How does a small protein grip a surface made of flexible, positively charged arginines beside threonines and a tryptophan? That is the problem posed by this site on a PIN domain-containing protein from Halobacteriaceae, where charged, polar and greasy groups lie close together. All structures and outcomes here are computed, with no affinity measurements behind them.

Target sequence: MVRAVVDANVLFADRSRRDAFHDRASESMDAVDQGDLPLVHVLSQNLMEALASIQKNTTWGRAVETFQYLEDSKNIELVHPTESDQADGQVIFIRERNLELADAVTAAYMNRVGIEYVYSFDDDFDRFDTITRLSTADNPYA

Starting minibinder, 71 residues: SALDEFKAVFRVKNGEGSEDGEDFLEDIDLDLAALADADFEKLMKIAEAAKDGEEAIDEVIAYINEVEANQ

Predicted complex (target, then binder):
Amino acid sequence: MVRAVVDANVLFADRSRRDAFHDRASESMDAVDQGDLPLVHVLSQNLMEALASIQKNTTWGRAVETFQYLEDSKNIELVHPTESDQADGQVIFIRERNLELADAVTAAYMNRVGIEYVYSFDDDFDRFDTITRLSTADNPYA
Amino acid sequence: SALDEFKAVFRVKNGEGSEDGEDFLEDIDLDLAALADADFEKLMKIAEAAKDGEEAIDEVIAYINEVEANQ
Repeated sequence: MVRAVVDANVLFADRSRRDAFHDRASESMDAVDQGDLPLVHVLSQNLMEALASIQKNTTWGRAVETFQYLEDSKNIELVHPTESDQADGQVIFIRERNLELADAVTAAYMNRVGIEYVYSFDDDFDRFDTITRLSTADNPYA
Repeated sequence: SALDEFKAVFRVKNGEGSEDGEDFLEDIDLDLAALADADFEKLMKIAEAAKDGEEAIDEVIAYINEVEANQ
């Protein structure tokens, strides 16, 4: 089964036309909807961050609409880190200068489940030899 | 319409042809479509009172979120 993670900044930029990355994010999420990309995992911490940002930069109603879209998509799976992912993420967070805890937990999750690819505009994931970051709508398994 | 009148006032505050202003209005088009004419009268006053386009956007968000909280 081919899988990838989608970072919060892709979800946010897709829903905010004012975001500098909107066009690229929209292209990636359109490709998800068309079934042209791997099954996309959205971690709960990334969902929380994305929806909070959408609510702050647009409206609560648009954030709810986004949540319903993500929940209803057949090509998107909403997932939770385990307790061990949180613990491993905390170790990464302490060791990786200026890395956000949520990104550290995302990296821990990806390592545990064997997911190599993350769609993200944030180069913080580039520090991990086990992770390949994609900033365009490329399918790495095509 | 009241919506069109609001958009005209909002566009003056954001600058005619502003990408940020137009992008914002498009992002919230469904929220705007759900509002009553009385809401647009209040929104026009909010937009007129704003210092600049950024404040106008922030105040419009605050108003719409308040309306949604009371539904």

In the starting model, the binder's helix 2 runs past the target's loop residues Arg17 and Arg18 and reaches Thr58, Thr59 and Arg62. Its helix 4 meets the target from Asn57 to Gly61. Each variant is built on the best design so far and compared with it. Mutations always refer to the binder.

## Positions 24 and 51

What does F24L+K51E do? Predicted affinity is far lower, so the starting design stays. The binder's Phe24, in helix 2, rests against the target's Arg18, while loop residue Lys51 has no lasting contact. Leucine removes an aromatic face and glutamate reverses a charge, but the variant cannot be placed reliably, and neither mutation can be singled out.

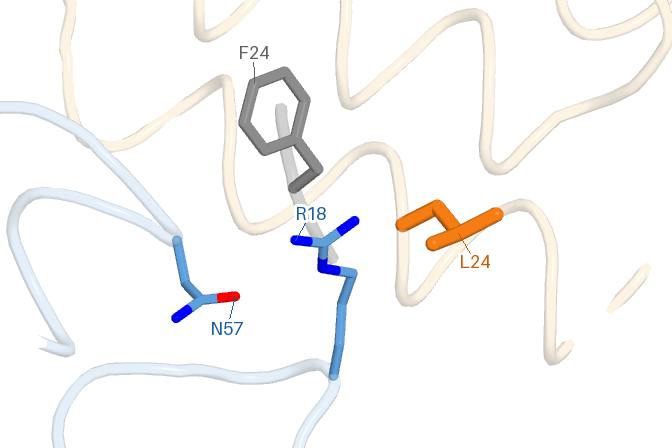
F24L near the target's Arg18 and Asn57, with the old side chain gray, the new one orange and target residues blue. The close-ups each come from a single predicted structure, whose polar contacts are dashed; the text follows the consensus of the predictions, so the two can differ.

## Positions 14 and 68

How does N14M+E68Q fare? It outperforms the start in silico, and both mutations are carried forward. Binder position 14, in helix 1, stays clear of the target. Gln68, in helix 4, does what glutamate did without the charge, lying against the target's Trp60 and hydrogen bonding to the Gly61 backbone. The binder's Ile57 also gains contact with the target's Arg18. A neutral neighbor may suit Trp60, though the credit cannot be divided.

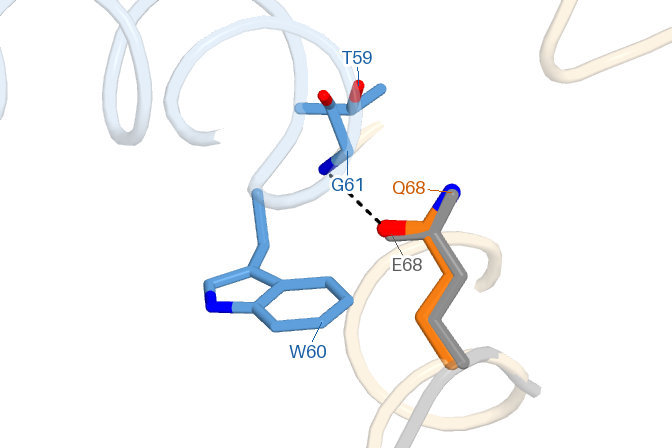
E68Q beside the target's Thr59, Trp60 and Gly61.

## Positions 57 and 64

What comes of I57M+I64L? Predicted affinity falls sharply, and the pair is dropped. In helix 4, the binder's Ile57 meets the target's Arg18 and Ile64 meets Thr59. Both replacements remain hydrophobic, yet no dependable complex emerges. Isoleucine's shape may matter at one or both positions.

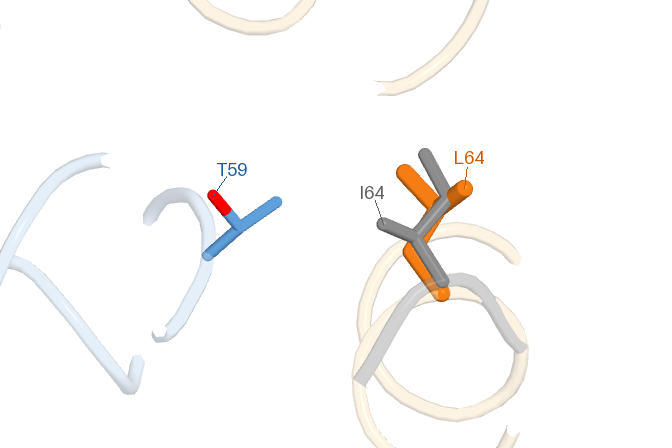
I64L beside the target's Thr59.

## Positions 26 and 31

And E26R+D31N? This variant underperforms badly in silico and is set aside. In helix 2, the binder's Glu26 forms a salt bridge with the target's Arg17, and Asp31 hydrogen bonds to Thr59. The variant has no credible docked structure. Replacing two acids with an arginine and an amide plausibly spoils the attraction to this positive patch.

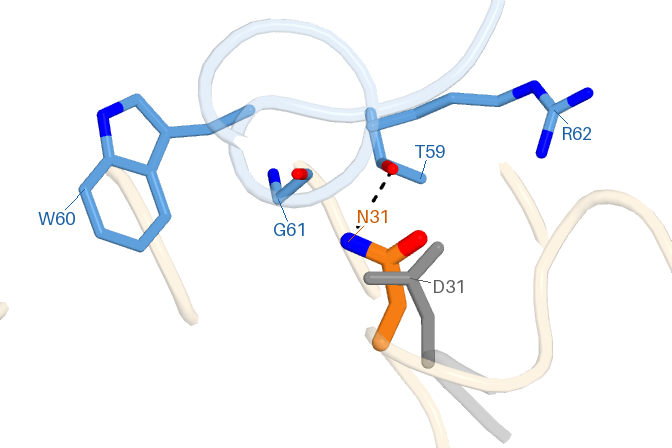
D31N with the target's Thr59, Trp60, Gly61 and Arg62.

## Positions 31, 58 and 68

What happens with D31E+D58K+Q68E? Predicted affinity is much lower, and none is kept. The binder's longer Glu31 still touches the target's Thr59, but its hydrogen bond moves to the Arg62 backbone, and its charge sits near the target's Glu65. That repulsion is one likely cost. Binder position 58 stays off the interface, and Glu68 keeps glutamine's contacts, although both charge changes could contribute.

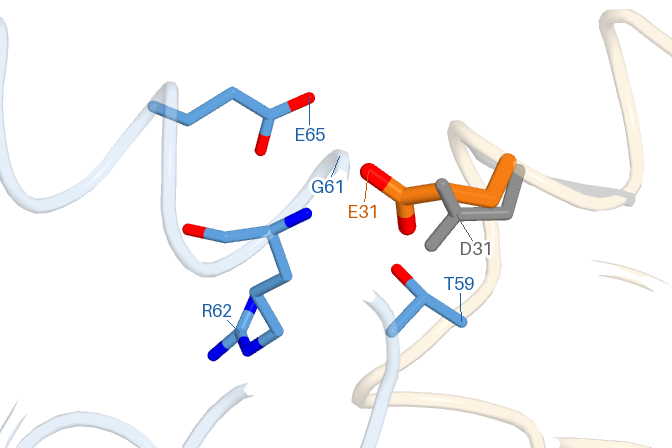
D31E with the target's Thr59, Gly61, Arg62 and Glu65.

## Positions 23 and 57

Where does D23L+I57M land? It is far behind in silico and is discarded. The binder's Asp23, in helix 2, lies against the target's Arg17 and Arg18, where a negative charge should be welcome. Leucine removes that charge, and the binding geometry becomes uncertain. I57M has already appeared in another poor variant, so either mutation could be responsible.

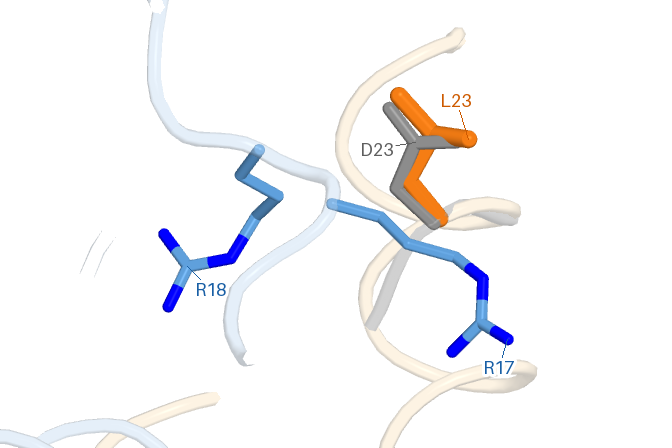
D23L beside the target's Arg17 and Arg18.

## Positions 24 and 26

What is the effect of F24P+E26P? Predicted affinity drops steeply, so the best design so far stands. The binder gives up the Phe24 ring next to the target's Arg18 and the Glu26 salt bridge to Arg17. Proline also lacks a backbone hydrogen-bond donor, so two close together may distort this part of helix 2. No trustworthy placement is found.

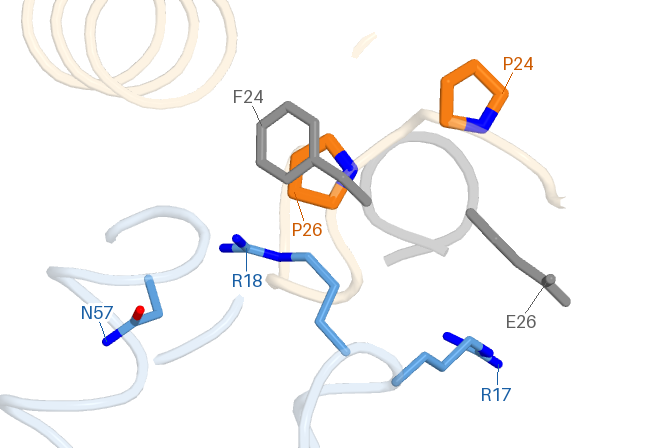
F24P+E26P laid onto the earlier design's pose, with the target's Arg17, Arg18 and Asn57.

## Positions 23 and 24

How about D23L+F24Q? It underperforms by a wide margin in silico and is not retained. The binder's Asp23 and Phe24 both touch the target's Arg18, and Asp23 also reaches Arg17. With the acid made greasy and the ring made polar, the model settles on no clear complex. D23L is now common to two poor variants, which is suggestive without isolating it.

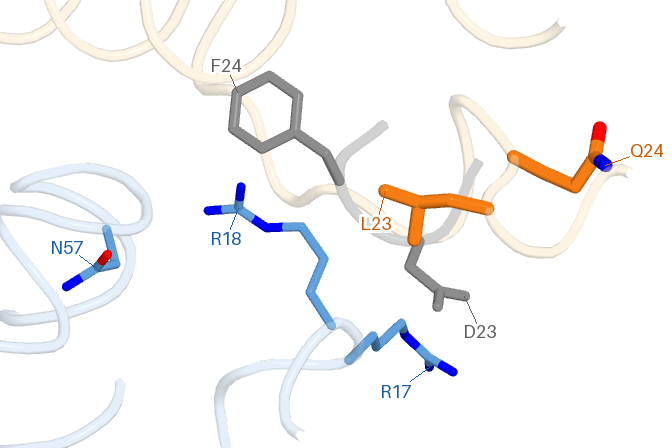
D23L+F24Q with the target's Arg17, Arg18 and Asn57.

## Positions 24, 29 and 30

What does F24L+D29E+L30P bring? Predicted affinity is higher, and all three helix 2 mutations are carried forward. The binder's Leu24 only grazes the target's Arg18 and Asn57, whereas phenylalanine rested against Arg18. Position 29 has no lasting contact, and Pro30 loses leucine's faint touch on the target's Glu65. These contacts do not explain the gain. F24L did poorly alongside K51E, so its accompanying changes evidently matter.

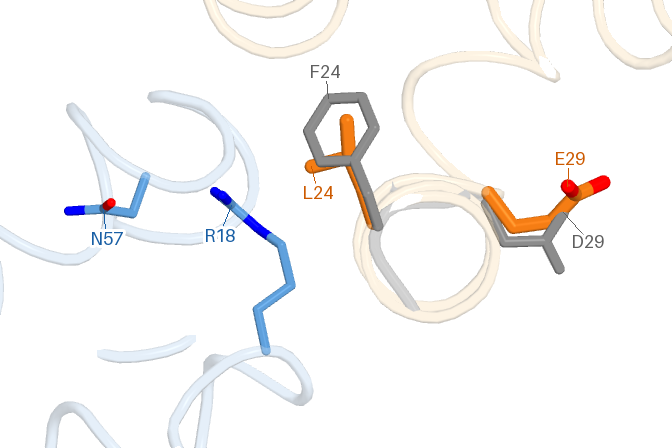
F24L and D29E, with the target's Arg18 and Asn57.

## Positions 55 and 68

How does E55Q+Q68W compare? It outperforms in silico and becomes the best design so far. Binder position 55, in helix 4, stays off the target. Trp68 gives up glutamine's hydrogen bond to the target's Gly61 backbone but still lies against Trp60. A broad aromatic surface may suit that neighbor enough to repay the lost bond, though E55Q could also help.

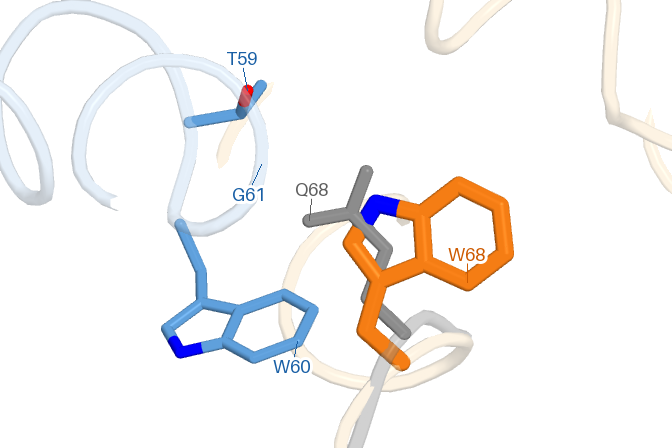
Q68W beside the target's Thr59, Trp60 and Gly61.

## Positions 20 and 57

What follows from D20V+I57V? Predicted affinity is lower, and neither is kept. The binder's Asp20, in helix 2, and Ile57 both rest against the target's Arg18, while the valines only brush it. The binder's Leu24 now makes fuller contact with that arginine. This apparently does not make up for the looser fit or the lost charge.

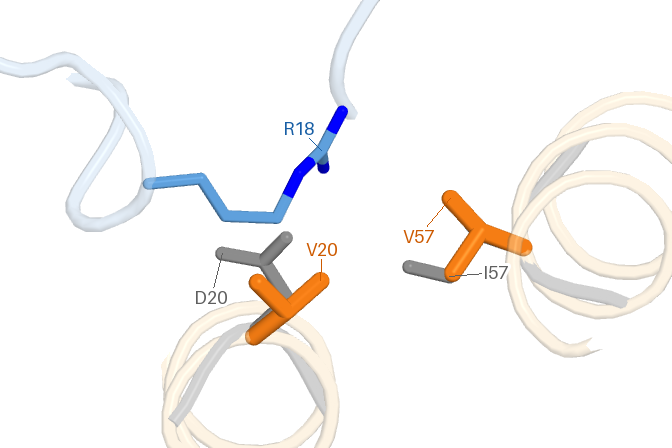
D20V+I57V around the target's Arg18.

## Positions 20 and 26

What about D20N+E26L? Predicted affinity is essentially unchanged, so the best design so far stays. The binder's Asn20 still meets the target's Arg18, and Leu26 still meets Arg17, without the salt bridge. An arginine's carbon chain offers nonpolar surface, and contact there may be enough. These two acids appear dispensable.

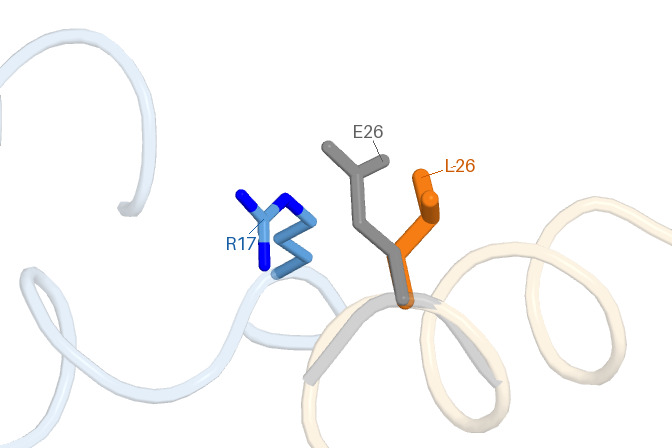
E26L beside the target's Arg17.

## Positions 61 and 65

How does I61K+N65S turn out? It falls far short in silico and is dropped. In helix 4, the binder's Ile61 fits against the target's Asn57 and Thr58, and Asn65 hydrogen bonds to the backbone of Gln55 and Trp60. Lysine brings positive charge to a close-fitting spot, and serine may be too short for those bonds. The variant's placement is too uncertain to tell which matters.

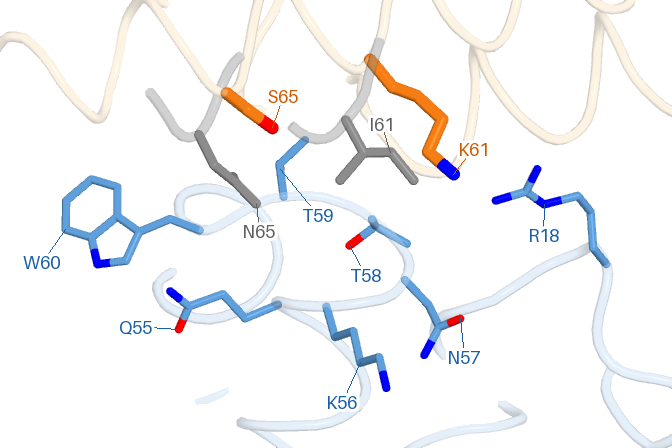
I61K+N65S with the target's Arg18 and residues Gln55 through Trp60.

## Positions 20, 28 and 57

What is the result of D20E+I28L+I57A? Predicted affinity is far lower, and the variant is discarded without a reliable docked model. The binder's Asp20 and Ile57 touch the target's Arg18, and Ile28, in helix 2, sits against Thr58 and Thr59. D20E preserves the charge, so the reshaped side chain at 28 and the truncated one at 57 are likelier causes.

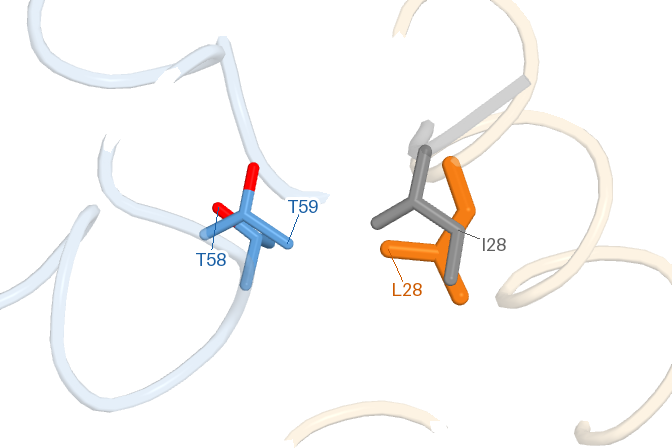
I28L beside the target's Thr58 and Thr59.

## Positions 28 and 31

Where does I28R+D31E end up? It underperforms heavily in silico and is not carried on. The binder's Ile28 and Asp31 both meet the target's Thr59, one through nonpolar contact and the other with a hydrogen bond. Arginine adds bulk and positive charge near the target's Arg62, and glutamate lengthens the acid. Either could explain why no convincing complex forms.

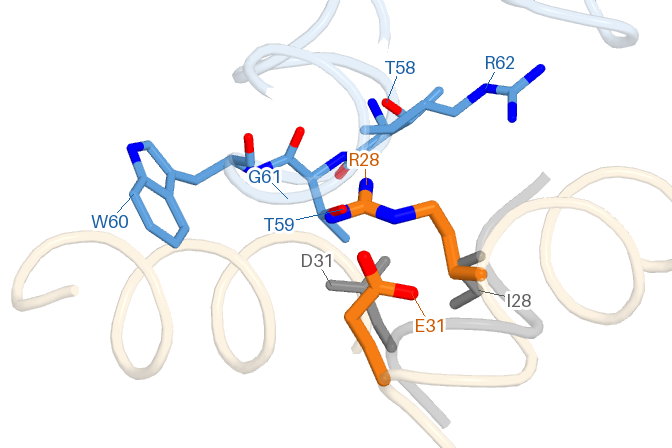
I28R+D31E laid onto the earlier design's pose, with the target's Thr58 through Arg62.

## Positions 4 and 68

What does D4E+W68Q do? Predicted affinity is lower, so the binder keeps Asp4 and Trp68. Position 4, in helix 1, has no lasting contact in either form. Gln68 touches the target's Trp60 and regains the hydrogen bond to the Gly61 backbone. Tryptophan has now come out ahead of glutamine with two different companion mutations, suggesting that aromatic contact is worth more here than that bond.

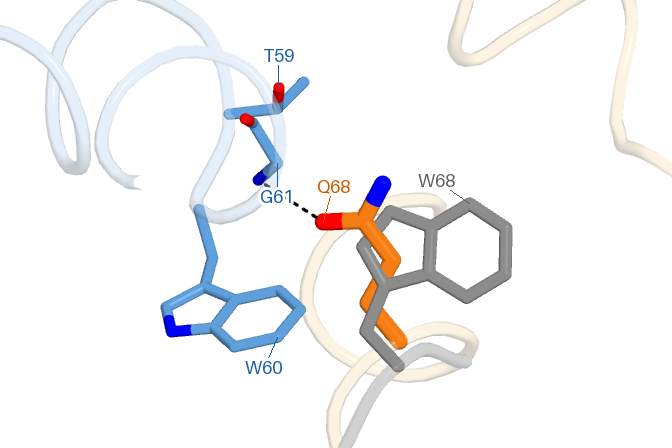
W68Q beside the target's Thr59, Trp60 and Gly61.

## Positions 20 and 26

How does D20E+E26T perform? It is about level in silico and is not adopted. The binder's Glu20 gains a salt bridge to the target's Arg18, while Thr26 touches Arg17 without one. The binder's Asp27 also loses contact with the target's Thr58. Gains and losses may cancel, or neither salt bridge may count for much.

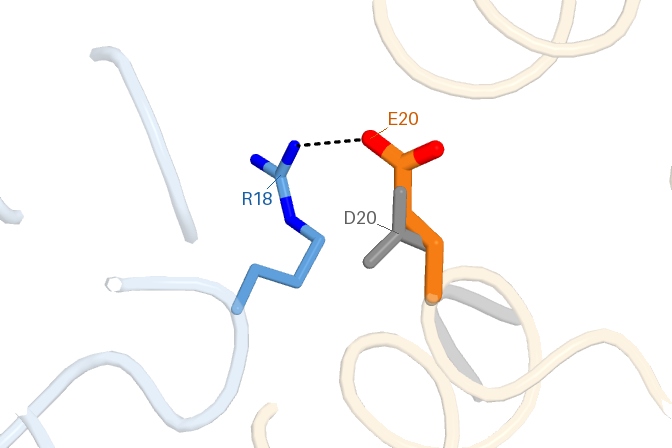
D20E beside the target's Arg18.

## Positions 23 and 27

What comes of D23Q+D27Q? Predicted affinity is much lower, and both aspartates stay. The binder's Asp27, in helix 2, forms salt bridges with the target's Arg17 and Arg62, hydrogen bonds to the Arg17 backbone and touches Thr58. Asp23 lies against Arg17 and Arg18. Glutamine is longer and cannot form salt bridges, which probably explains the lack of a well-defined complex, though the two mutations are not separated.

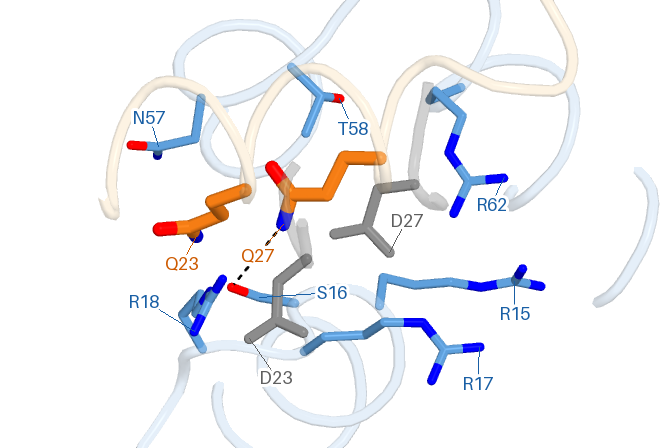
D23Q+D27Q with the target's Arg15 through Arg18, Asn57, Thr58 and Arg62.

## What the target wants

The best design overall carries N14M+F24L+D29E+L30P+E55Q+E68W. It far outperforms the start in silico, and its interface is modelled with confidence.

Final sequence: SALDEFKAVFRVKMGEGSEDGEDLLEDIEPDLAALADADFEKLMKIAEAAKDGEQAIDEVIAYINEVWANQ

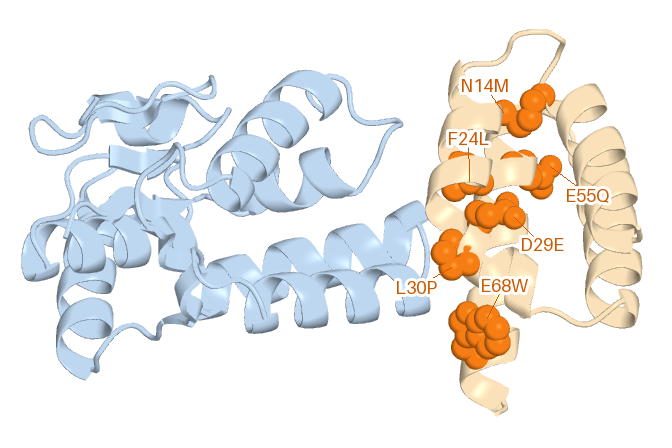
The final complex, with the target pale blue, the binder pale orange and side chains that differ from the start as orange spheres.

The predictions favor short acids at binder positions 23, 27 and 31: Asp23 beside the target's Arg17 and Arg18, Asp27 between Arg17 and Arg62, and Asp31 bonded to Thr59. They favor isoleucines at 28, 57, 61 and 64, fitted against the target's Arg18 and Asn57 through Thr59. The binder's Asn65 supplies hydrogen bonds to the target backbone, and a large aromatic at 68 appears to suit Trp60. Binder positions 20 and 26 are more forgiving, accepting some neutral side chains that keep contact with the arginines.

The computed results argue against adding positive charge at binder positions 26, 28 or 61, lengthening Asp31 toward the target's Glu65, shrinking or reshaping the isoleucines, and placing prolines at 24 and 26. Since every variant combines mutations, these preferences for individual positions remain inferences.